# Editing a nanobody against a clostridial thioredoxin family protein

The target is a thioredoxin family protein from Clostridia.

Target sequence: MALFGFGKKKEGATKPACACSCGCSAPEVDAATPTQGCCQGQGRWTIKVLGTGCASCHKLLEHTQAAVSQMGLDAQVEYVQDMAQIAGYGVMSLPALVVNDQVVSTGKVLKPAEVEAMLRNLGC

The binder is a nanobody of 116 residues, starting from: QLQLVESGGGLVQAGGSLRLSCTASGSVFLEGWFRQGPGKEREFVAVIIVDDGTTYYVDSVKGRFTISRDNAKNTLYLQMNSLKSEDTAVYYCAAMDKYNPHYAYWGKGTRVTVSS

This is the structural model for those sequences.
Amino acid sequence: MALFGFGKKKEGATKPACACSCGCSAPEVDAATPTQGCCQGQGRWTIKVLGTGCASCHKLLEHTQAAVSQMGLDAQVEYVQDMAQIAGYGVMSLPALVVNDQVVSTGKVLKPAEVEAMLRNLGC
Amino acid sequence: QLQLVESGGGLVQAGGSLRLSCTASGSVFLEGWFRQGPGKEREFVAVIIVDDGTTYYVDSVKGRFTISRDNAKNTLYLQMNSLKSEDTAVYYCAAMDKYNPHYAYWGKGTRVTVSS
């Protein structure tokens, strides 16, 4: 049940000079989604796919990249394979998806549409 | 099938200490503790990387809880000191199998109640 219980960071994974708990430097997508799960007026999204290099892990990476591209979201997508970094997120199954330091999925290969829906729920 | 068996839960007064144990039946890559308080979702508490001993904790327990492992006994521990009422929860041992990291394995849980 590794989900949203990761409490290492919270508030402001991206700390801004302006509104919202995140960055103001250039929310190119205009974080037009101000209210809940995502900082309004925030800068670039940080998205990480955690995995050990397996086929499922690469598939989630591809699907995440496709979703970000289809949404036109200004996001940095990183593939993290280092176990020390992975462990720091408190996940027990892979692949995992981390959005702005929040674990949003574990042990699943989300389809591109599912990743989009999840990002929209986070205020994208 | 990896099996995890927890023990050591109980009732303790605030400020007290308790030590949880979890014995695994096979090889694990990551092992950790999660907890679910009344009316809350299960949350991460602490994790250890078996091969090198690196640990991570949720902020609310740093300095009070210590995760450790006896690799010869394949047993994970959580030493809980300075307990607070908000630490009341069912505590679950969880593991990532060395050979099957796609599925999390969970124990049945052990209850910890901290009375004021």
């Amino acid at each position: 049940m590794a989900l949203f219980g990761f409490g290492k960071k919270k508030e402001g994974a991206t700390k801004p000079a302006c509104a919202c708990s995140c960055g103001c430097s250039a929310p190119e997508v205009d974080a037009a989604t101000p209210t809940q799960g995502c900082c309004q007026g925030q800068g670039r999204w940080t998205i990480k796919v955690l995995g050990t290099g397996c086929a499922s892990c690469h598939k989630l990476l591809e699907h995440t990249q496709a979703a970000v591209s289809q949404m036109g979201l200004d996001a940095q997508v990183e593939y993290v394979q280092d176990m020390a970094q992975i462990a720091g997120y408190g996940v027990m199954s892979l692949p995992a998806l981390v959005v702005n330091d929040q674990v949003v999925s574990t042990g699943k290969v989300l389809k591109p549409a599912e990743v989009e829906a999840m990002l929209r729920n986070l205020g994208c | 099938q990896l099996q995890l068996v927890e023990s050591g839960g109980g009732l303790v007064q605030a400020g007290g200490s308790l030590r949880l144990s979890c014995t695994a039946s096979g090889s694990v890559f990551l092992e950790g503790w999660f907890r679910q308080g009344p009316g809350k979702e299960r949350e991460f508490v602490a994790v250890i990387i078996v091969d090198d001993g690196t640990t991570y904790y949720v902020d609310s327990v740093k300095g009070r809880f210590t995760i450790s492992r006896d690799n010869a006994k394949n047993t994970l521990y959580l030493q809980m000191n300075s307990l607070k009422s908000e630490d009341t929860a069912v505590y679950y041992c969880a593991a990532m199998d060395k050979y099957n990291p796609h599925y999390a394995y969970w124990g049945k849980g052990t209850r910890v109640t901290v009375s004021s």

The site on the target includes a helical patch bearing Met83, Ala84, Ala87 and Gly88, the following loop from Gly90 to Pro95, and a nearby loop around Cys54. Numbering runs sequentially along each chain and follows no antibody scheme.

Every structure and binding outcome here is computed rather than measured. Each mutant is made from, and compared with, the best design so far, called the template.

## 1. Y56N

Does Y56N give better affinity than the starting template? No, predicted affinity is about equal, so the template stays. Binder Tyr56 hydrogen-bonds to the backbone of target Ala84 and lies against Ala84, Ala87 and Gly88. Asparagine touches only Gly88 but bonds to its backbone, which may offset the lost ring.

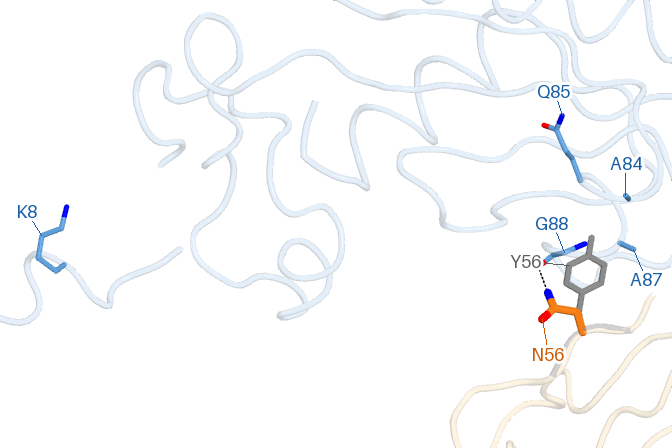
Y56N, with the old side chain gray, the new one orange, and target residues including Ala84, Ala87 and Gly88 blue. Only one of the repeated predictions is pictured each time, with dashes for its possible hydrogen bonds; only those that persist from model to model count as bonds in the text.

## 2. L30K and Y56H

Does the mutant with L30K and Y56H bind better or worse? Far worse, by prediction, and it is discarded. Binder Leu30 sits against target Met83, Ala87 and Met92, while Tyr56 covers the helix. The mutant has no reliable placement. A charge in that nonpolar patch is a plausible cause, though the histidine may contribute.

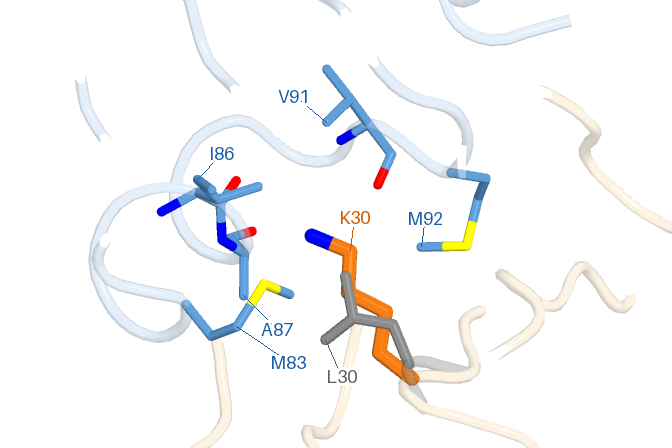
L30K beside target Met83, Ala87 and Met92.

## 3. D52S

Would you keep D52S or drop it? Either way, predicted binding hardly shifts, and the template stays. Neither aspartate nor serine at binder position 52 touches the target consistently, so the charge probably matters little.

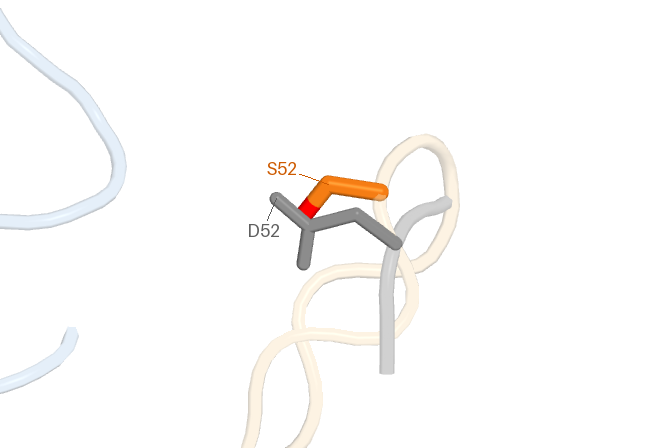
D52S, with no target residue near enough to draw.

## 4. F29Y and M96I

Do F29Y and M96I affect binding? They seem to: predicted binding weakens, and neither is kept. Binder Phe29 meets target Met83, and Met96 lies along target Met92, Ser93 and Leu94. The mutant's position is uncertain. Branched isoleucine may follow the loop less well than flexible methionine, but tyrosine's added hydroxyl could also be responsible.

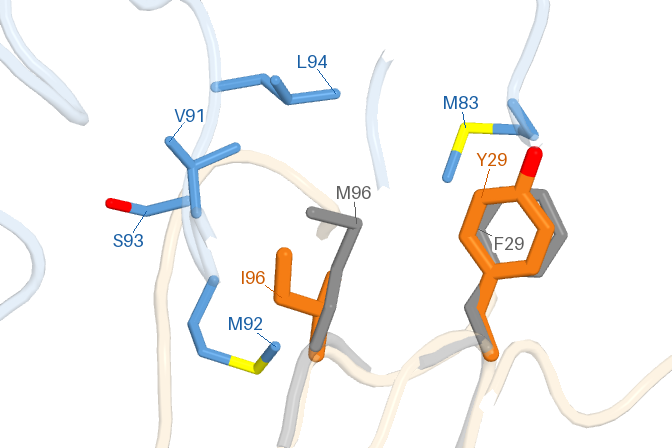
M96I and F29Y near target Met83, Met92, Ser93 and Leu94.

## 5. L30D and A95L

After L30D and A95L, does the binder attach better? No, it is predicted to attach far less well, so both are dropped. No dependable complex emerges. Aspartate brings a charge to where Leu30 meets target Met83, Ala87 and Met92. Binder Ala95 only grazes Met92, and leucine there might crowd the nanobody's own fold.

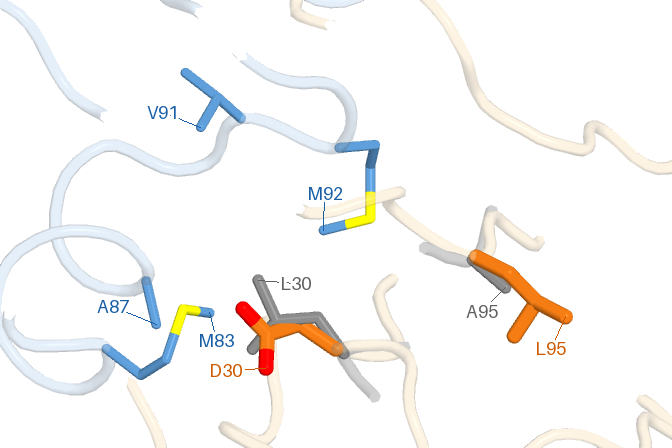
L30D and A95L near target Met83, Ala87 and Met92.

## 6. F29L and Y103P

Do F29L and Y103P raise affinity? No, computed affinity is about equal, and the template stands. Leucine preserves Phe29's contact with target Met83, and proline, like Tyr103, only brushes target Met92 and Ser93. Binder Met96 loses its contact with Ser93 at no evident net cost.

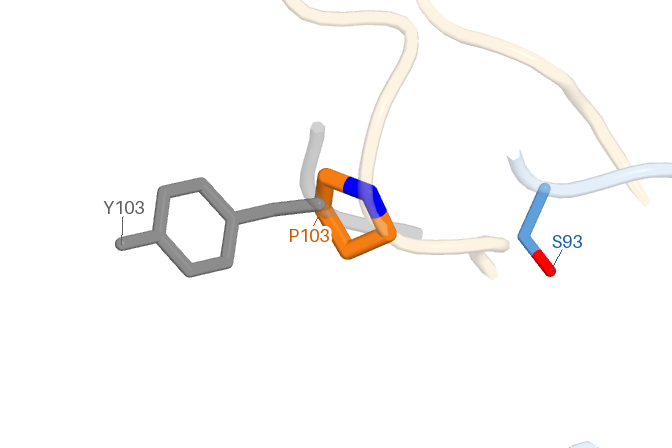
Y103P beside target Ser93.

## 7. P101L and A104G

Suppose you might order the mutant with P101L and A104G: does it bind better or worse? Neither, it is predicted to be about the same and is not adopted. Leu101 keeps proline's backbone hydrogen bond with target Leu94 and also reaches target Thr52. Gly104 trades alanine's packing against target Met92 for a backbone hydrogen bond, while binder Leu30 loses target Met83. The gains and losses may cancel.

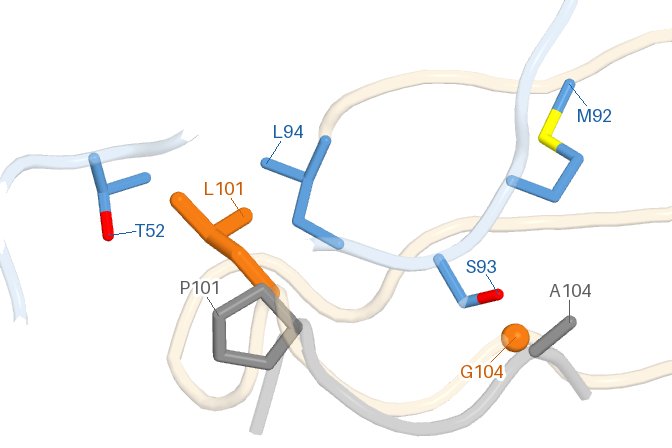
P101L and A104G with target Thr52, Met92, Ser93 and Leu94.

## 8. G32L and H102W

Would you keep G32L with H102W? Drop the pair; predicted binding suffers badly. Binder Gly32 lies just within reach of target Met92, while His102 touches target Cys54 and hydrogen-bonds to the backbone of Leu94. The mutant cannot be placed with confidence. Both edits add bulk, so either might crowd the interface.

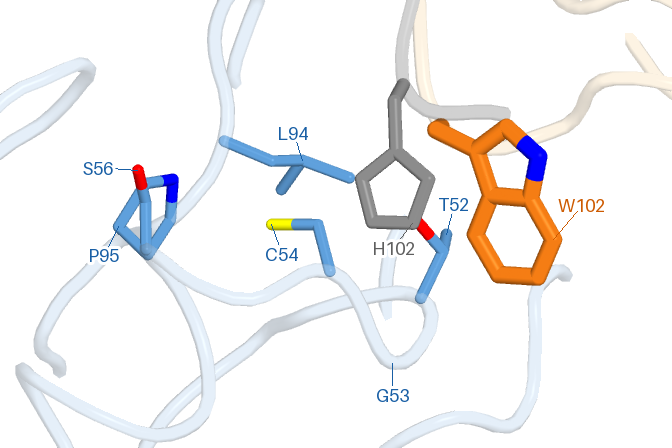
H102W near target Cys54, Leu94 and Pro95.

## 9. Y56G and P101E

Do Y56G and P101E change binding? Apparently so: modelled binding weakens, and the template stays. Glycine removes the ring covering target Ala84, Ala87 and Gly88, and glutamate adds a charge where Pro101 bonds to target Leu94. Either could hurt, and the mutant's contacts are too uncertain to tell.

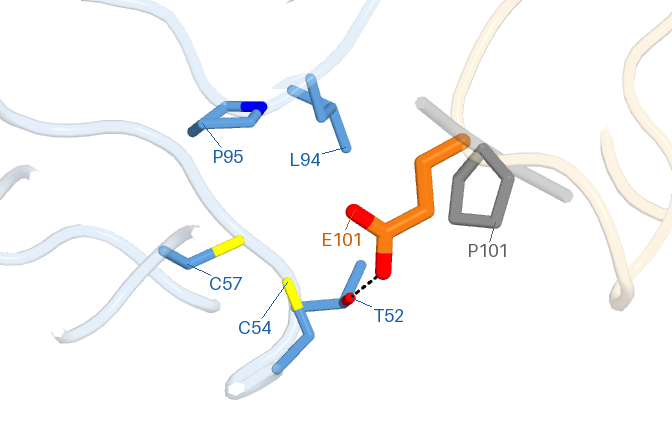
P101E near target Thr52, Cys54 and Leu94.

## 10. H102Q

Does the binder attach better after H102Q? No, it is expected to attach about as before, so histidine stays. Glutamine gives up the contact with target Cys54 and the hydrogen bond to Leu94, resting against target Gly107 instead. The histidine's contacts therefore appear replaceable.

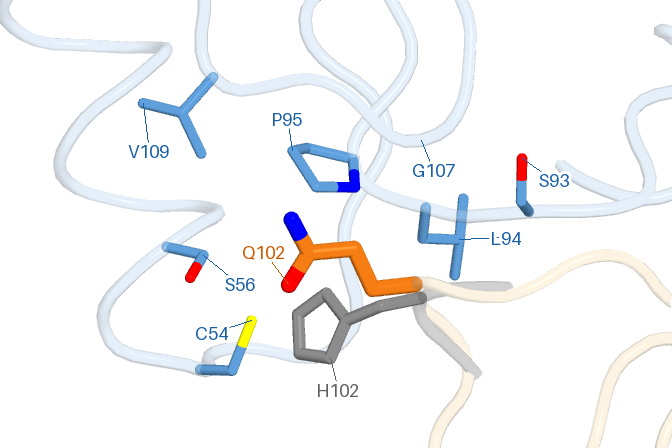
H102Q among target Cys54, Leu94 and Gly107.

## 11. Y56T and M96Y

Do Y56T and M96Y give better affinity than the template? No, predicted affinity is far poorer, and both are discarded. No convincing bound arrangement is found. Since binder position 56 tolerates the smaller asparagine, suspicion falls more on a rigid ring replacing Met96 along target Met92 to Leu94, although neither edit is tested alone.

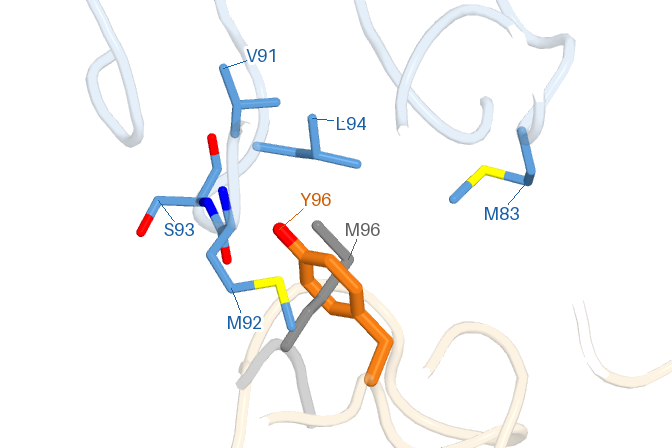
M96Y beside target Met92, Ser93 and Leu94.

## 12. F29L and P101L

Is binding better or worse with F29L and P101L? Worse; predicted binding drops sharply, and the template stays. Binder Phe29 contacts target Met83 and Pro101 bonds to target Leu94, but the mutant has no trustworthy placement. Each leucine is tolerated in an earlier pairing, and the contacts do not explain this result.

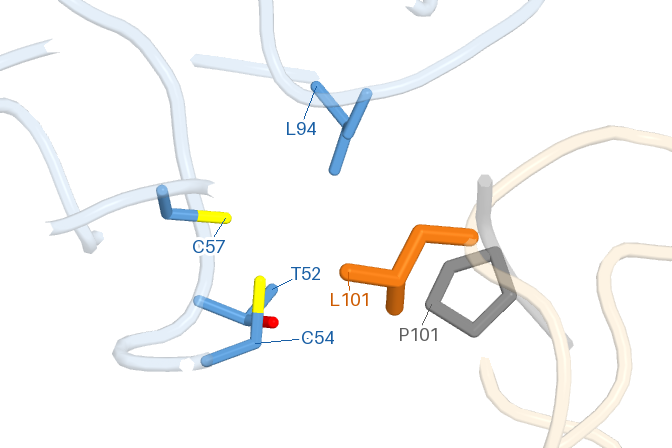
P101L near target Thr52, Cys54, Cys57 and Leu94.

## 13. Y56E

Is Y56E one to keep or drop? Either would do; computed binding is about level, and tyrosine remains. Glutamate still meets target Ala87 and Gly88 but loses the hydrogen bond and packing at Ala84, and binder Leu30 slips off Ala87. Position 56 may be exposed enough to leave a charge in water.

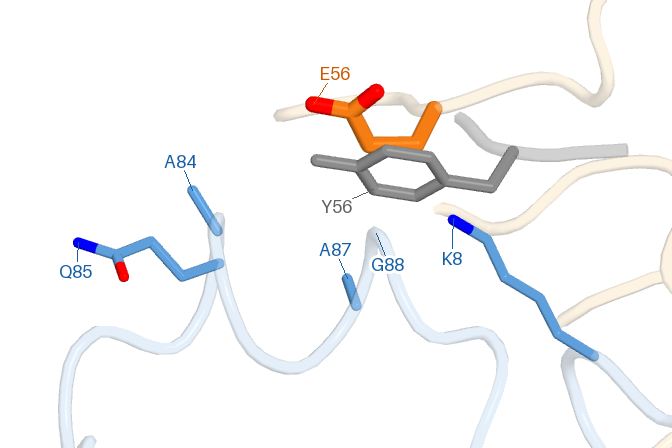
Y56E beside target Ala84, Ala87 and Gly88.

## 14. F29L and G32M

Do F29L and G32M make a difference? They seem to: predicted binding weakens greatly, and the mutant is dropped. Its bound position is unresolved. In the template, Phe29 meets target Met83 and Gly32 skims target Met92. Like mutant 8, this one puts a large side chain at position 32, where room may be scarce.

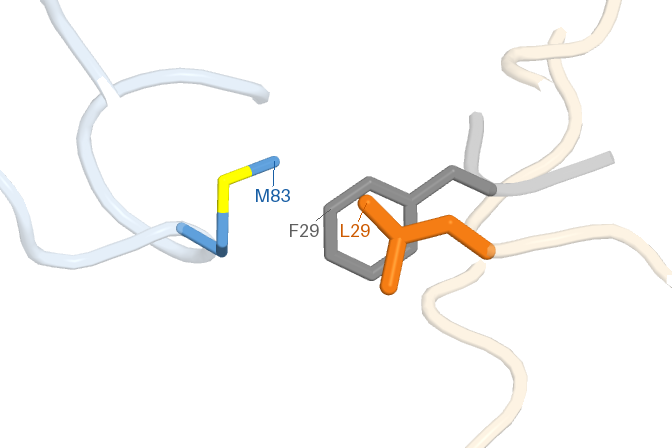
F29L beside target Met83.

## 15. F29L

Does the binder attach better after F29L alone? Yes, it is predicted to, and this mutant becomes the template. Phenylalanine rests against target Met83 whereas leucine only grazes it, so the contacts do not explain the gain. The result does point to G32M as the damaging edit in mutant 14.

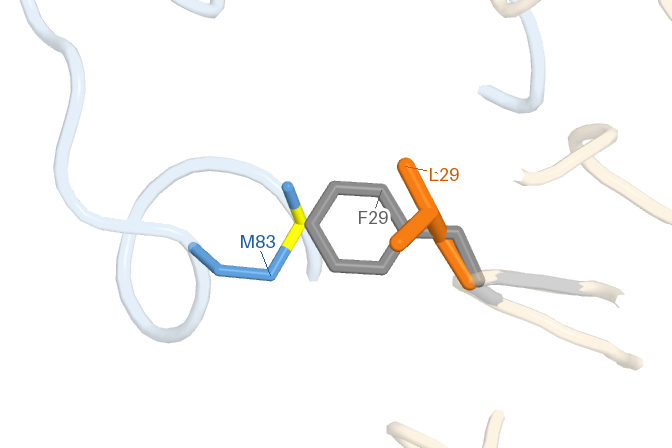
F29L with target Met83.

## 16. A94Y

Does A94Y improve affinity over the new template? No, modelled affinity is far poorer, and alanine stays. Binder Ala94 sits against target Met92, and with tyrosine no reliable complex is predicted. The ring probably takes space that the methionine needs.

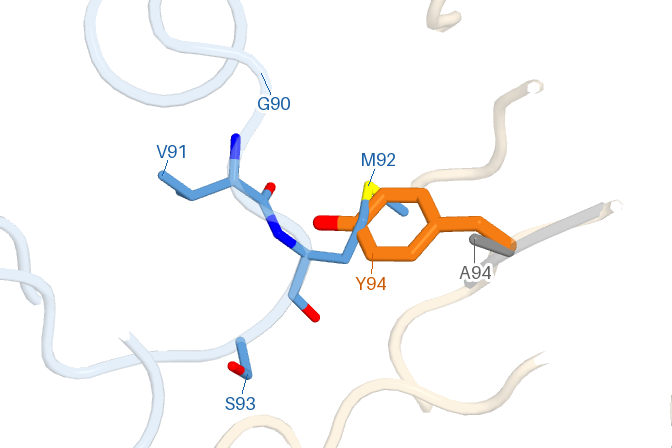
A94Y beside target Gly90, Val91, Met92 and Ser93.

## 17. V47P and Y103E

If you order the mutant with V47P and Y103E, should you expect better or worse binding? Better; predicted binding improves, and both edits join F29L in the template. Proline touches target Ala87 as valine does, and glutamate, like tyrosine, only skims target Met92 and Ser93. These unchanged contacts offer no explanation, and neither edit can be credited alone.

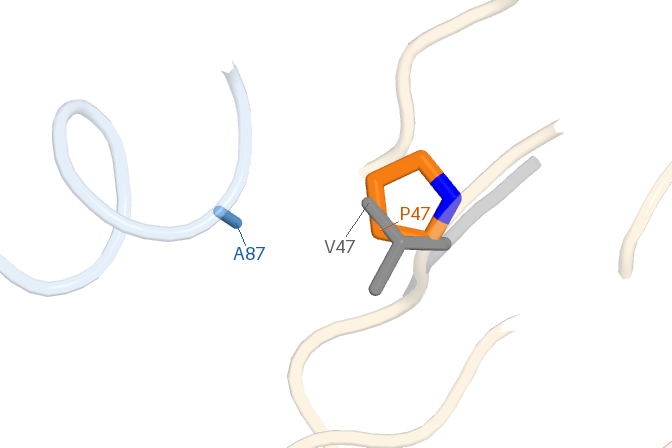
V47P beside target Ala87.

## 18. Y56W and M96Y

Would you keep Y56W with M96Y? Drop them; computed binding suffers severely. Larger rings replace binder Tyr56 on the target helix and Met96 along target Met92 to Leu94, leaving no clear placement. M96Y is shared with mutant 11, which suggests that tyrosine fits this loop poorly, though tryptophan may add to the loss.

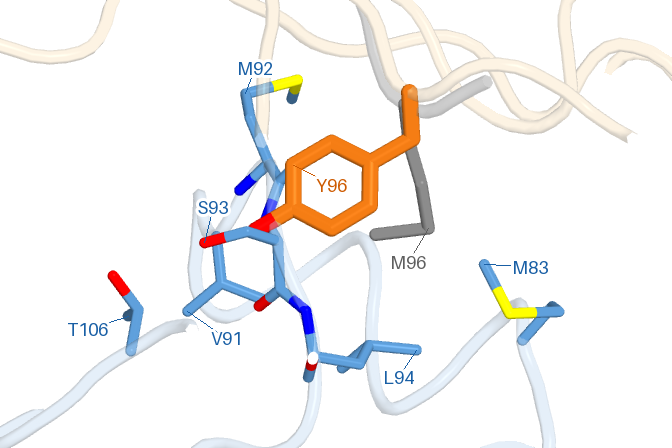
M96Y near target Met92, Ser93, Leu94 and Thr106.

## 19. G32S and P101L

Do G32S and P101L affect binding? They seem to: predicted binding improves, and both enter the template. Serine rests against target Met92, which glycine scarcely reaches, perhaps filling a gap too small for leucine or methionine. Leu101 keeps the backbone hydrogen bond with target Leu94 and adds contact with target Thr52. Either edit or both may supply the gain.

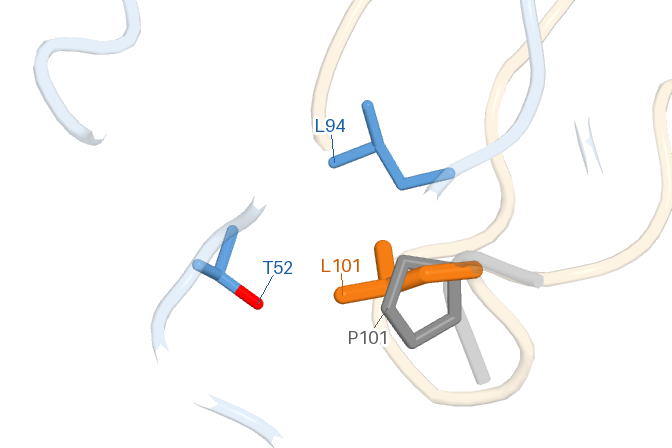
P101L with target Thr52 and Leu94.

## What this target wants from a binder

The best design is mutant 19, carrying F29L, G32S, V47P, P101L and Y103E. It is predicted to bind far better than the starting nanobody, with a confidently modelled interface.

Final sequence: QLQLVESGGGLVQAGGSLRLSCTASGSVLLESWFRQGPGKEREFVAPIIVDDGTTYYVDSVKGRFTISRDNAKNTLYLQMNSLKSEDTAVYYCAAMDKYNLHEAYWGKGTRVTVSS

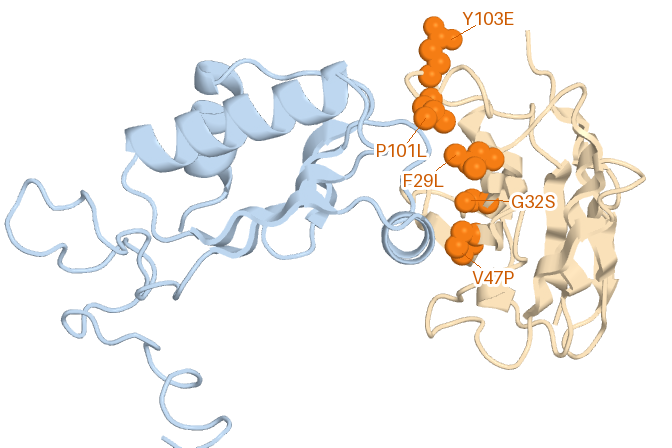
The whole final complex, with the target pale blue, the binder pale orange and side chains that differ from the start as orange spheres.

The predictions favor a close, mostly nonpolar fit around target Met92, supplied by binder Ser32, Phe34, Ala94, Met96 and Ala104. Positions 32 and 94 appear to need small side chains, and position 96 a flexible one such as methionine. Binder Leu29, Leu30, Pro47 and Ile49 offer nonpolar surface to the target helix, with leucine favored over phenylalanine at 29. Binder Leu101 and His102 hydrogen-bond to the backbone of target Leu94. There is some freedom at binder position 102, which accepts glutamine, and at 56, which accepts asparagine or glutamate.

The predictions disfavor bulk at binder positions 32 and 94 and, on the evidence of paired edits only, a charge at 30 or a ring or branch at 96. They also favor judging edits in context: Leu29 and Leu101 together fare badly on the starting nanobody, yet both belong to the best predicted design.